Fitting an antibody to a charged surface of YoeB

A site that mixes acidic and basic side chains around a hydrophobic patch poses a double problem: a binder must cover the patch while accommodating charges of both signs. The endoribonuclease YoeB from Faecalicoccus presented such a site to an antibody Fv.

Target sequence: MTRDLIKNAENEDFKDMRRYESDTEFVYEIYFSKTALEGLKQLEKLNLINQARDLLELIQKDPFAQPPQYNKLVGNLDGFYSHRINIHHRLIYKVYEEEKKIKVLQL

Starting Fv: VH: EVQLVQSGAEVKKPGASVKVSCKASGYNFTSYFTHWVRQAPGQGLEWIGGIHLNFRLRVYRRKFQGRVTMTADTSTSTVYMELSSLRSEDTAVYYCARLNDGGAFDVWGQGTLVTVSS VL: DVQVTQSPSSLSASVGDRVTITCRSSQSLLSSNGKNDLSWYLHKPGKAPQLLIYEASNRASGVPDRFSGSGSGTDFTLTISSLQPEDFATYYCMQDQHNPITFGQGTKVEIK

A model of the two together, with the target as the first chain:
């Protein structure tokens, strides 16, 4: 189920995704899938939007920055990365290095 | 009471720009997408794009990409839509609308007529 | 773009009639959470559109019981069980499952 949502989100064209509005200089443009937007609604209801924003600011400058630690996913999710927002929630993203773009696939 | 109040009618020449305001009251507008939808004379409803301040997100329909900019002023609870390089086919009533959690527009502004004529 | 097509484009009816309007989507509107991202609006000239139904079947706050929505996937129906004088308007369906958001072409309900 989660695997299918991430794969569907991966296939969305950047032109049809919602773009993160950056207030600061950045290296990577960030785009949200429909699934990720549903997750953002939940994070706002749980009062976790600031934690998500902090991670978004981090990855838009360097998607591989540590700390905090990211995880490189494997198997069916090979090529995707995650950051933990809290014990229950993760930011899942894919980096398009040539285009300097990031798809946020799940929150 | 929840409402969206838009700026008044505009008359513009081709090639100009227009900036329409949409003031929210009665709710925390930073927590919802505000979208823009227009209706040209004798036509149906056409979605333009939207903005969400808490998530810092914007989305524009592809045909408007490059001509439309959506911004907001949190101190006045106002969302703006600016459409540039106006053409006669941009003549329409422009509505702002709040997207609810169910994916529907549950609150609409009263509409702003923009007339583009040479 | 996902097309949503309404049928009929217009109809004439009398107060008290049962009215049915259909909306057909070129792609499924069923989201991963089991909800259909399909909504219905009423629009009268000179006024803002008014939400009637969201998630295919949920009535919006303040909307009379005579309005109901049904369907799933690609086929959806708005039913007005007993048409009232204030119901003469143009009705639109809208989908937000797929980007971009798209509306049906509208169904004009006129007094006979």
């Amino acid at each position: 189920m989660t695997r299918d949502l991430i794969k569907n989100a991966e296939n969305e064209d950047f032109k049809d995704m919602r773009r993160y509005e950056s207030d600061t200089e950045f290296v990577y443009e960030i785009y949200f899938s429909k699934t990720a937007l549903e997750g953002l609604k939940q994070l706002e209801k749980l009062n976790l939007i600031n934690q998500a924003r902090d991670l978004l600011e981090l990855i838009q400058k360097d998607p591989f920055a540590q700390p905090p630690q990211y995880n490189k996913l494997v198997g069916n999710l090979d090529g995707f990365y995650s950051h933990r927002i809290n014990i229950h929630h993760r930011l899942i993203y894919k980096v398009y290095e040539e285009e300097k773009k990031i798809k946020v696939l799940q929150l | 009471e929840v409402q969206l109040v838009q700026s008044g009618a505009e008359v513009k020449k081709p090639g100009a720009s227009v900036k329409v305001s949409c003031k929210a009251s009665g709710y925390n507008f930073t927590s919802y997408f505000t979208h823009w939808v227009r209706q040209a004379p004798g036509q149906g409803l056409e979605w333009i794009g939207g903005i969400h301040l808490n998530f810092r997100l914007r989305v524009y329909r592809r045909k408007f990409q490059g001509r439309v900019t959506m911004t907001a002023d949190t101190s006045t609870s106002t969302v703006y839509m600016e459409l540039s390089s106006l053409r006669s086919e941009d003549t329409a009533v422009y509505y702002c609308a709040r997207l609810n959690d169910g994916g529907a527009f549950d609150v609409w502004g009263q509409g702003t007529l923009v007339t583009v004529s040479s | 773009d996902v097309q949503v097509t309404q049928s009929p484009s217009s109809l004439s009816a009398s107060v008290g009639d049962r009215v049915t309007i259909t909306c057909r989507s070129s792609q499924s509107l069923l989201s991963s959470n089991g909800k259909n991202d399909l909504s219905w609006y009423l629009h009268k000239p000179g006024k803002a559109p008014q939400l009637l139904i969201y998630e295919a079947s949920n009535r919006a706050s303040g909307v009379p019981d005579r309005f109901s929505g049904s369907g799933s996937g690609t086929d959806f129906t708005l039913t007005i069980s007993s048409l009232q004088p204030e119901d003469f308007a143009t009705y639109y369906c809208m989908q937000d499952q797929h980007n971009p958001i798209t509306f049906g072409q509208g169904t004009k309900v006129e007094i006979k």

All structures and effects here were computed, not measured, with each effect resting on a model's rating of the predicted interface. Binder residues are marked HC (heavy chain) or LC (light chain), and unmarked residues belong to YoeB. Numbering is sequential along each chain and follows no antibody scheme.

At the start, the second HC binding loop lay against the target strand around R19 and reached the helical residues L37, L40 and I49. LC aspartates paired with R18 and K34. Each candidate was made from, and compared with, the best design so far, called the parent.

1. HC L53F + LC D96L was computed to be strongly unfavorable. LC D96 had formed salt bridges with R18 and K34, plus a backbone hydrogen bond to K34, whereas HC L53 had no steady contact. The candidate could not be placed reliably on the target. Removing an acid from between two basic residues was a plausible cause, although the bulkier HC F53 may have contributed.

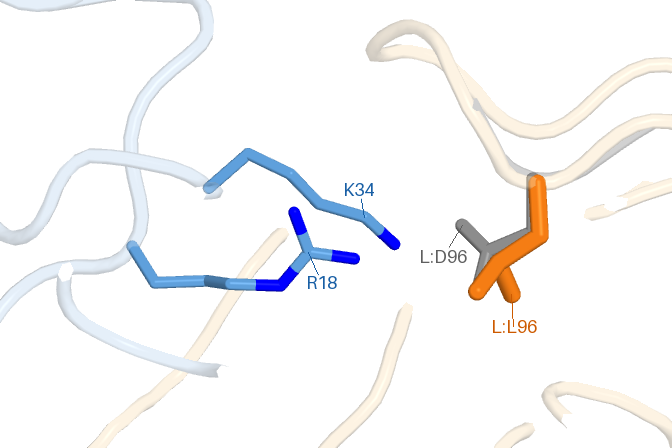
LC D96L overlaid on the parent's pose, with the old side chain gray, the new one orange and target residues R18 and K34 blue. Here and below, any dashes link polar atoms that lie close in one sampled model; the discussion ignores those that don't recur across predictions.

2. LC Q97N + LC N99S underperformed badly in silico. LC N99 had rested against D16 and hydrogen-bonded to its backbone, while LC Q97 only grazed K34. No dependable binding geometry emerged. Both substitutions kept polarity but shortened the side chain, so reach or loop shape may have mattered.

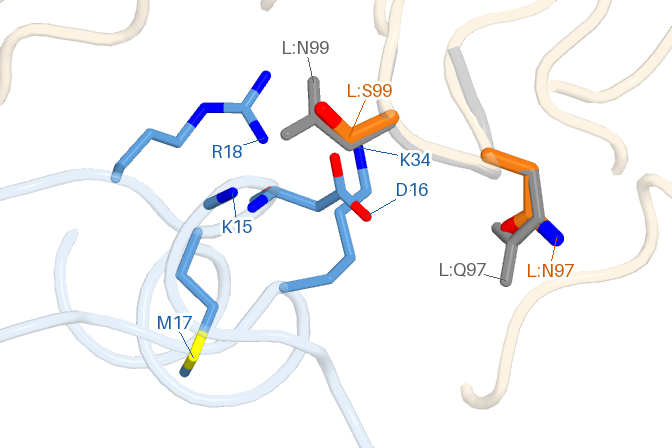
LC Q97N + LC N99S overlaid on the parent's pose, near target K15, D16, M17, R18 and K34.

3. HC S31P + LC D96R was expected to be a much weaker binder, and its position on YoeB was uncertain. Proline removed the hydroxyl of HC S31, a residue that had hydrogen-bonded to E44. Arginine put a positive charge where LC D96 had paired with R18 and K34. Both replacements of this aspartate were consistent with a need for negative charge, though neither was tested alone.

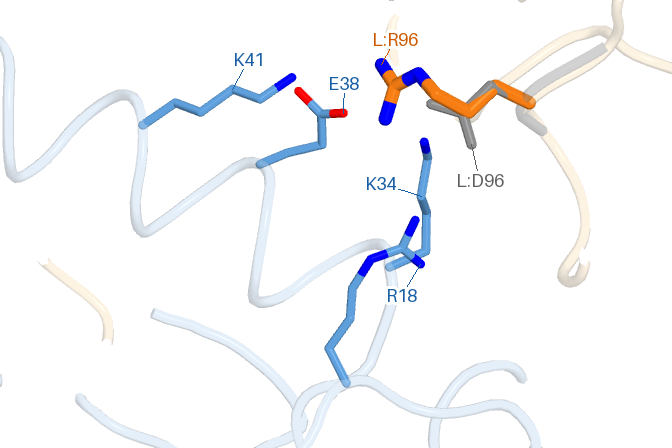
LC D96R overlaid on the parent's pose, with target R18, K34, E38 and K41.

4. HC D101Q + LC N99K fell far below the parent in silico. Glutamine could not preserve the salt bridge from HC D101 to K45, and lysine replaced the compact amide that had fitted against D16. A lysine near an aspartate might seem attractive, but the original hydrogen bond was to the backbone of D16. Without a trustworthy model of the complex, the two effects could not be separated.

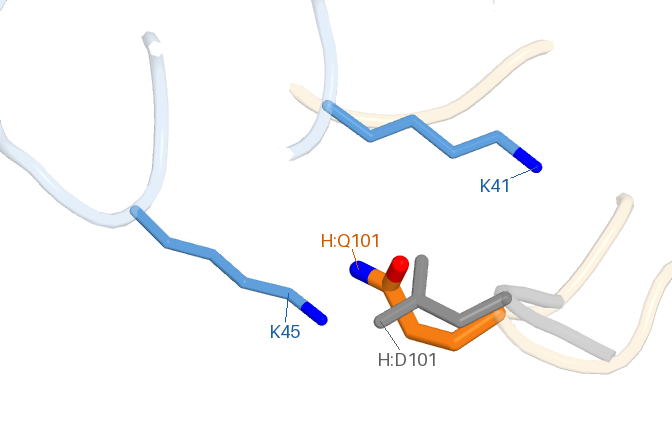
HC D101Q overlaid on the parent's pose, beside target K41 and K45.

5. HC F55Y + HC R58K was computed to be favorable and became the parent. HC Y55 kept the phenylalanine's packing against L40, E44 and I49, extended it to L37 and K41, and hydrogen-bonded to E44. Tyrosine suits such a boundary, offering a ring to the hydrophobic patch and a hydroxyl to its rim. HC K58 retained the backbone pairing with R19 and the contact with E21, without the arginine's close approach to the positive charge of R19. Elsewhere, HC F33 met L37, and HC Q65 hydrogen-bonded to the K15 backbone. Either substitution could have supplied the gain.

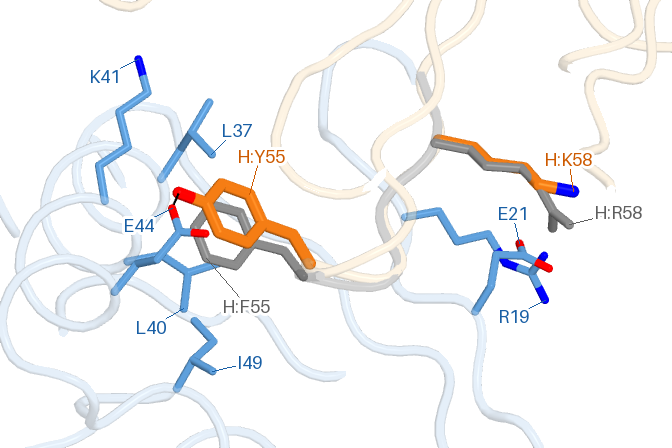
HC F55Y + HC R58K among target R19, E21, L37, L40, K41, E44 and I49.

6. HC H52N + HC K58R underperformed by a wide margin in silico and gave no reliable complex. HC K58 had contacted R19 and E21, and restoring arginine may have revived repulsion from R19. Yet the starting design had accommodated that arginine. Suspicion therefore also fell on the loss of HC H52, which had no steady target contact but may have supported the loop.

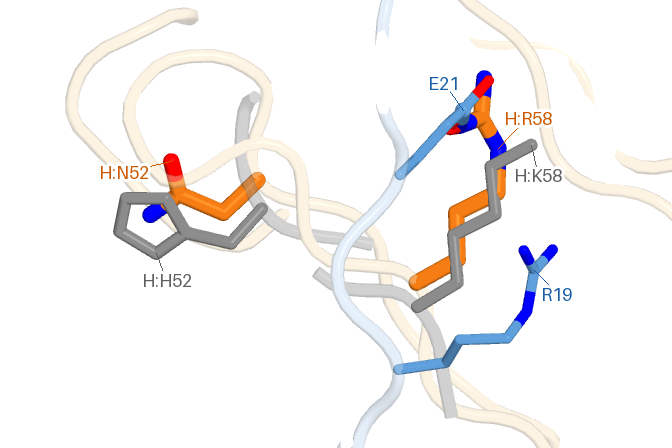
HC H52N + HC K58R, with target R19 and E21.

7. With HC R56Q + LC H98W, much weaker binding was expected. HC R56 had formed salt bridges with D23 and E57, hydrogen-bonded to Y20, lain against Y20 and R53, and paired its backbone with that of E21. LC H98 had no consistent partner. The new arrangement was unresolved, but neutral glutamine could not have kept those salt bridges, a likely cost alongside any strain from the tryptophan.

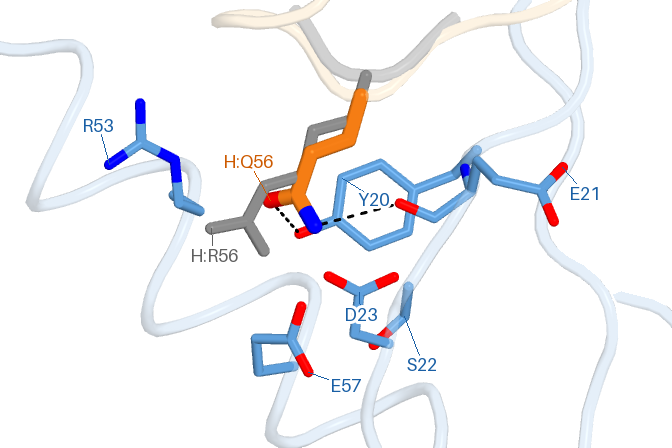
HC R56Q amid target Y20, E21, D23, R53 and E57.

8. HC G103D + LC Q97V greatly outperformed the parent in silico and replaced it. Where glycine had made no steady contact, HC D103 formed salt bridges with both K34 and K41, lysines about two helical turns apart. These apparently outweighed its proximity to the acidic E38. LC V97 merely brushed K34, as the glutamine had. The contacts pointed to the aspartate, although no candidate isolated it.

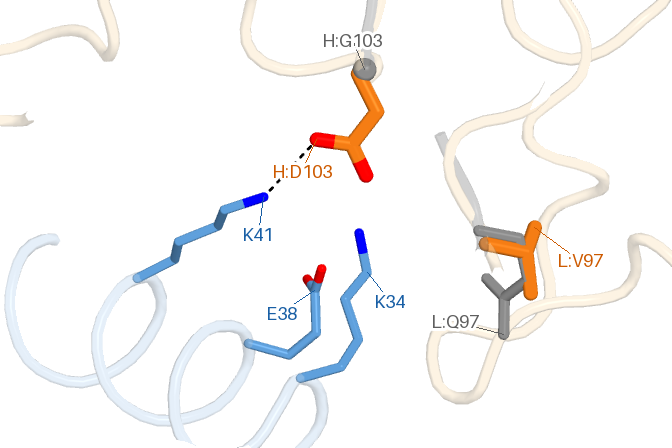
HC G103D + LC Q97V beside target K34, E38 and K41.

9. HC Y55F + LC N33S was computed to be highly unfavorable. Without the hydroxyl, HC F55 still touched L40 and I49 but lost the E44 hydrogen bond and the packing against L37, K41 and E44. HC R62 also parted from K15. LC N33 had skimmed E38, whereas LC S33 settled against K34. The hydroxyl appeared to help seat the whole ring along the helix.

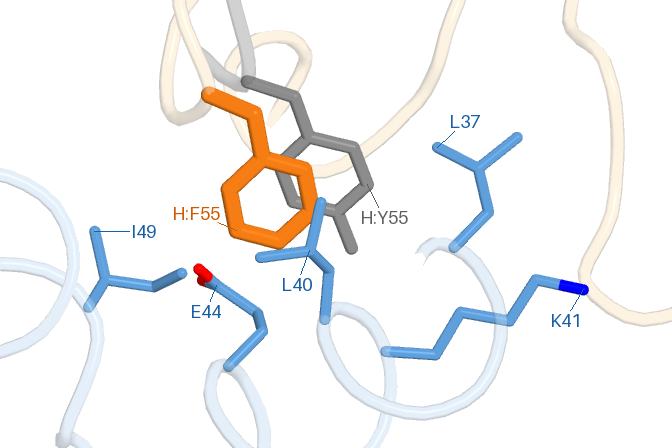
HC Y55F with target L37, L40, K41, E44 and I49.

10. HC N28T + LC N33S performed about as well as the parent in silico and was not kept. HC position 28 had no steady contact in either form, LC position 33 stayed in glancing contact with E38, and LC N99 gained a hydrogen bond to R18. Because LC N33S was tolerated here, HC Y55F became the likelier cause of the preceding loss.

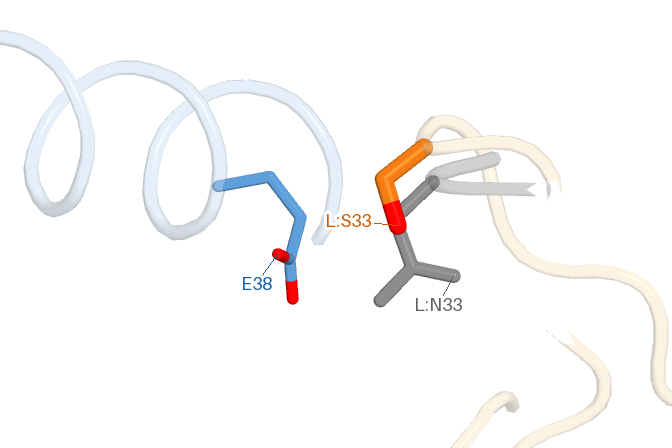
LC N33S near target E38.

11. HC L99A + LC K35N was computed to be roughly neutral, so the parent stood. Neither position engaged YoeB consistently before or after. HC D101 gained a backbone hydrogen bond to K41 while LC D96 lost its salt bridge with K34, indirect changes that may have offset each other.

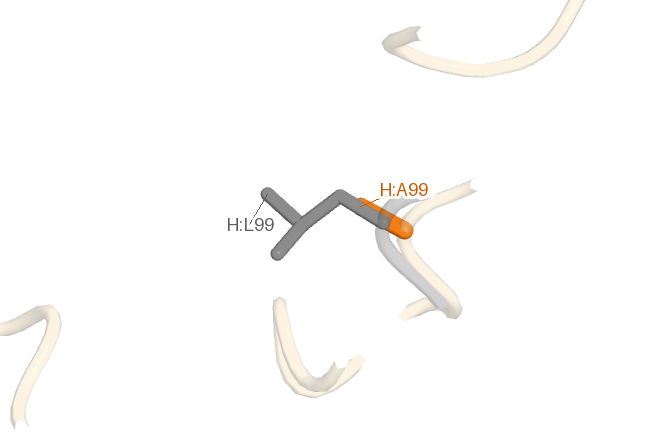
HC L99A, with no target residue close enough to be drawn.

12. HC F33S + HC D103Y was expected to be a far weaker binder. Serine gave up the contact that HC F33 had made with L37. HC Y103 leaned on K34 but could not replace the salt bridges to K34 and K41. HC Y55 also lost its packing against L37, K41 and E44. New hydrogen bonds, from HC S31 to K41 and E44 and from HC Y55 to the K41 backbone, seemingly did not repay the combined loss of charge pairing and packing.

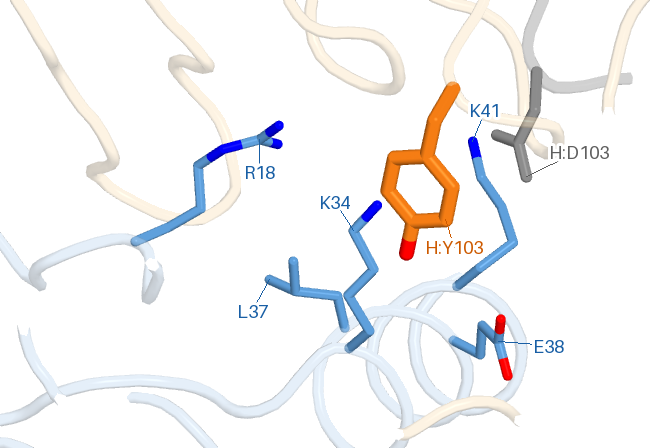
HC D103Y with target R18, K34, L37, E38 and K41.

13. HC F33I + HC R56N underperformed severely in silico, leaving no credible placement. Isoleucine kept hydrophobicity but lacked the flat ring that had met L37. Asparagine lacked the length and charge with which HC R56 had reached D23 and E57. As in candidate 7, a neutral amide at HC position 56 accompanied a large loss, again with a second substitution clouding the cause.

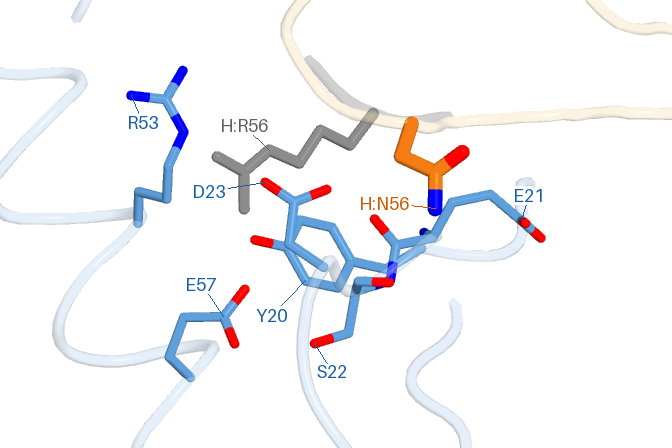
HC R56N overlaid on the parent's pose, near target Y20, E21, D23, R53 and E57.

14. For HC Y55F + HC L57W, the computed effect was strongly unfavorable. HC L57 had fitted against R18, Y20 and F32. Tryptophan added R19, E21 and L37 to these and hydrogen-bonded to the R19 backbone, but the antibody shifted. HC F55 kept only L40 and I49 among its packing partners and exchanged the E44 hydrogen bond for a backbone one to Y20. HC F33 left L37, and HC R56 left Y20. Despite new contacts from HC S31 and HC K58, the larger ring and missing hydroxyl probably cost more than they added.

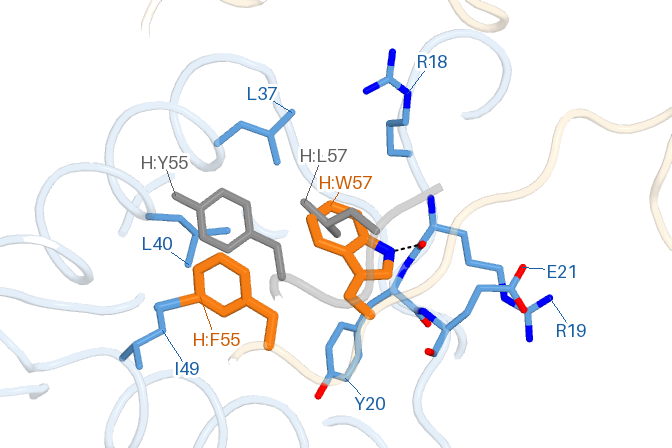
HC Y55F + HC L57W among target R18, R19, Y20, E21, L37, L40 and I49.

15. LC K35N + LC H98K outperformed the parent in silico and was carried forward. Neither position made steady target contact in either form, although LC D37 regained the salt bridge with K34 seen in the starting design. Relocating a positive charge may have freed that aspartate, but direct contacts did not explain the gain. LC K35N had been part of a neutral pair in candidate 11, hinting at a role for LC H98K or the combination.

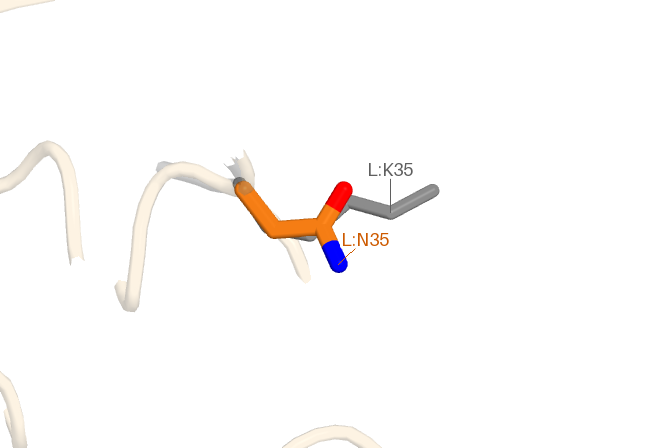
LC K35N, with no target residue near enough to appear.

Candidate 15 was the best design overall and was expected to be a much stronger binder than the starting Fv. It carried HC F55Y + HC R58K + HC G103D + LC K35N + LC Q97V + LC H98K.

Final Fv: VH: EVQLVQSGAEVKKPGASVKVSCKASGYNFTSYFTHWVRQAPGQGLEWIGGIHLNYRLKVYRRKFQGRVTMTADTSTSTVYMELSSLRSEDTAVYYCARLNDGDAFDVWGQGTLVTVSS VL: DVQVTQSPSSLSASVGDRVTITCRSSQSLLSSNGNNDLSWYLHKPGKAPQLLIYEASNRASGVPDRFSGSGSGTDFTLTISSLQPEDFATYYCMQDVKNPITFGQGTKVEIK

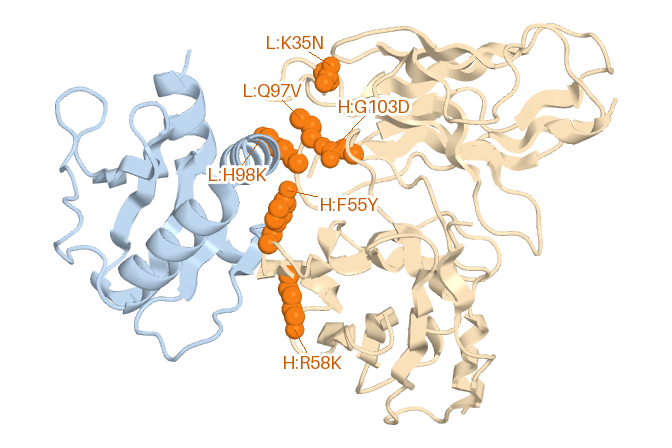
The final complex, with YoeB pale blue, the Fv pale orange and side chains that differ from the start as orange spheres.

The predictions favored an interface centered on the second HC loop. Tyrosine at HC 55 covered the hydrophobic patch while bonding to E44, and a long, positive arginine at HC 56 reached Y20 and E57. A moderately sized leucine at HC 57 fitted against R18, Y20 and F32, while lysine at HC 58 paired with the R19 backbone without crowding its charge. Nearby, an aromatic ring at HC 33 covered L37.

Around this core, the predictions favored acids facing the target's lysines: HC D103 between K34 and K41, and LC D37 and LC D96 beside K34. A small amide at LC 99 suited D16. Although substitutions were always tested in pairs, the results argued against removing the charge at HC 56, HC 103 or LC 96, dropping the hydroxyl at HC 55, replacing HC F33 or LC N99, and enlarging HC 57 at the expense of its neighbors' contacts.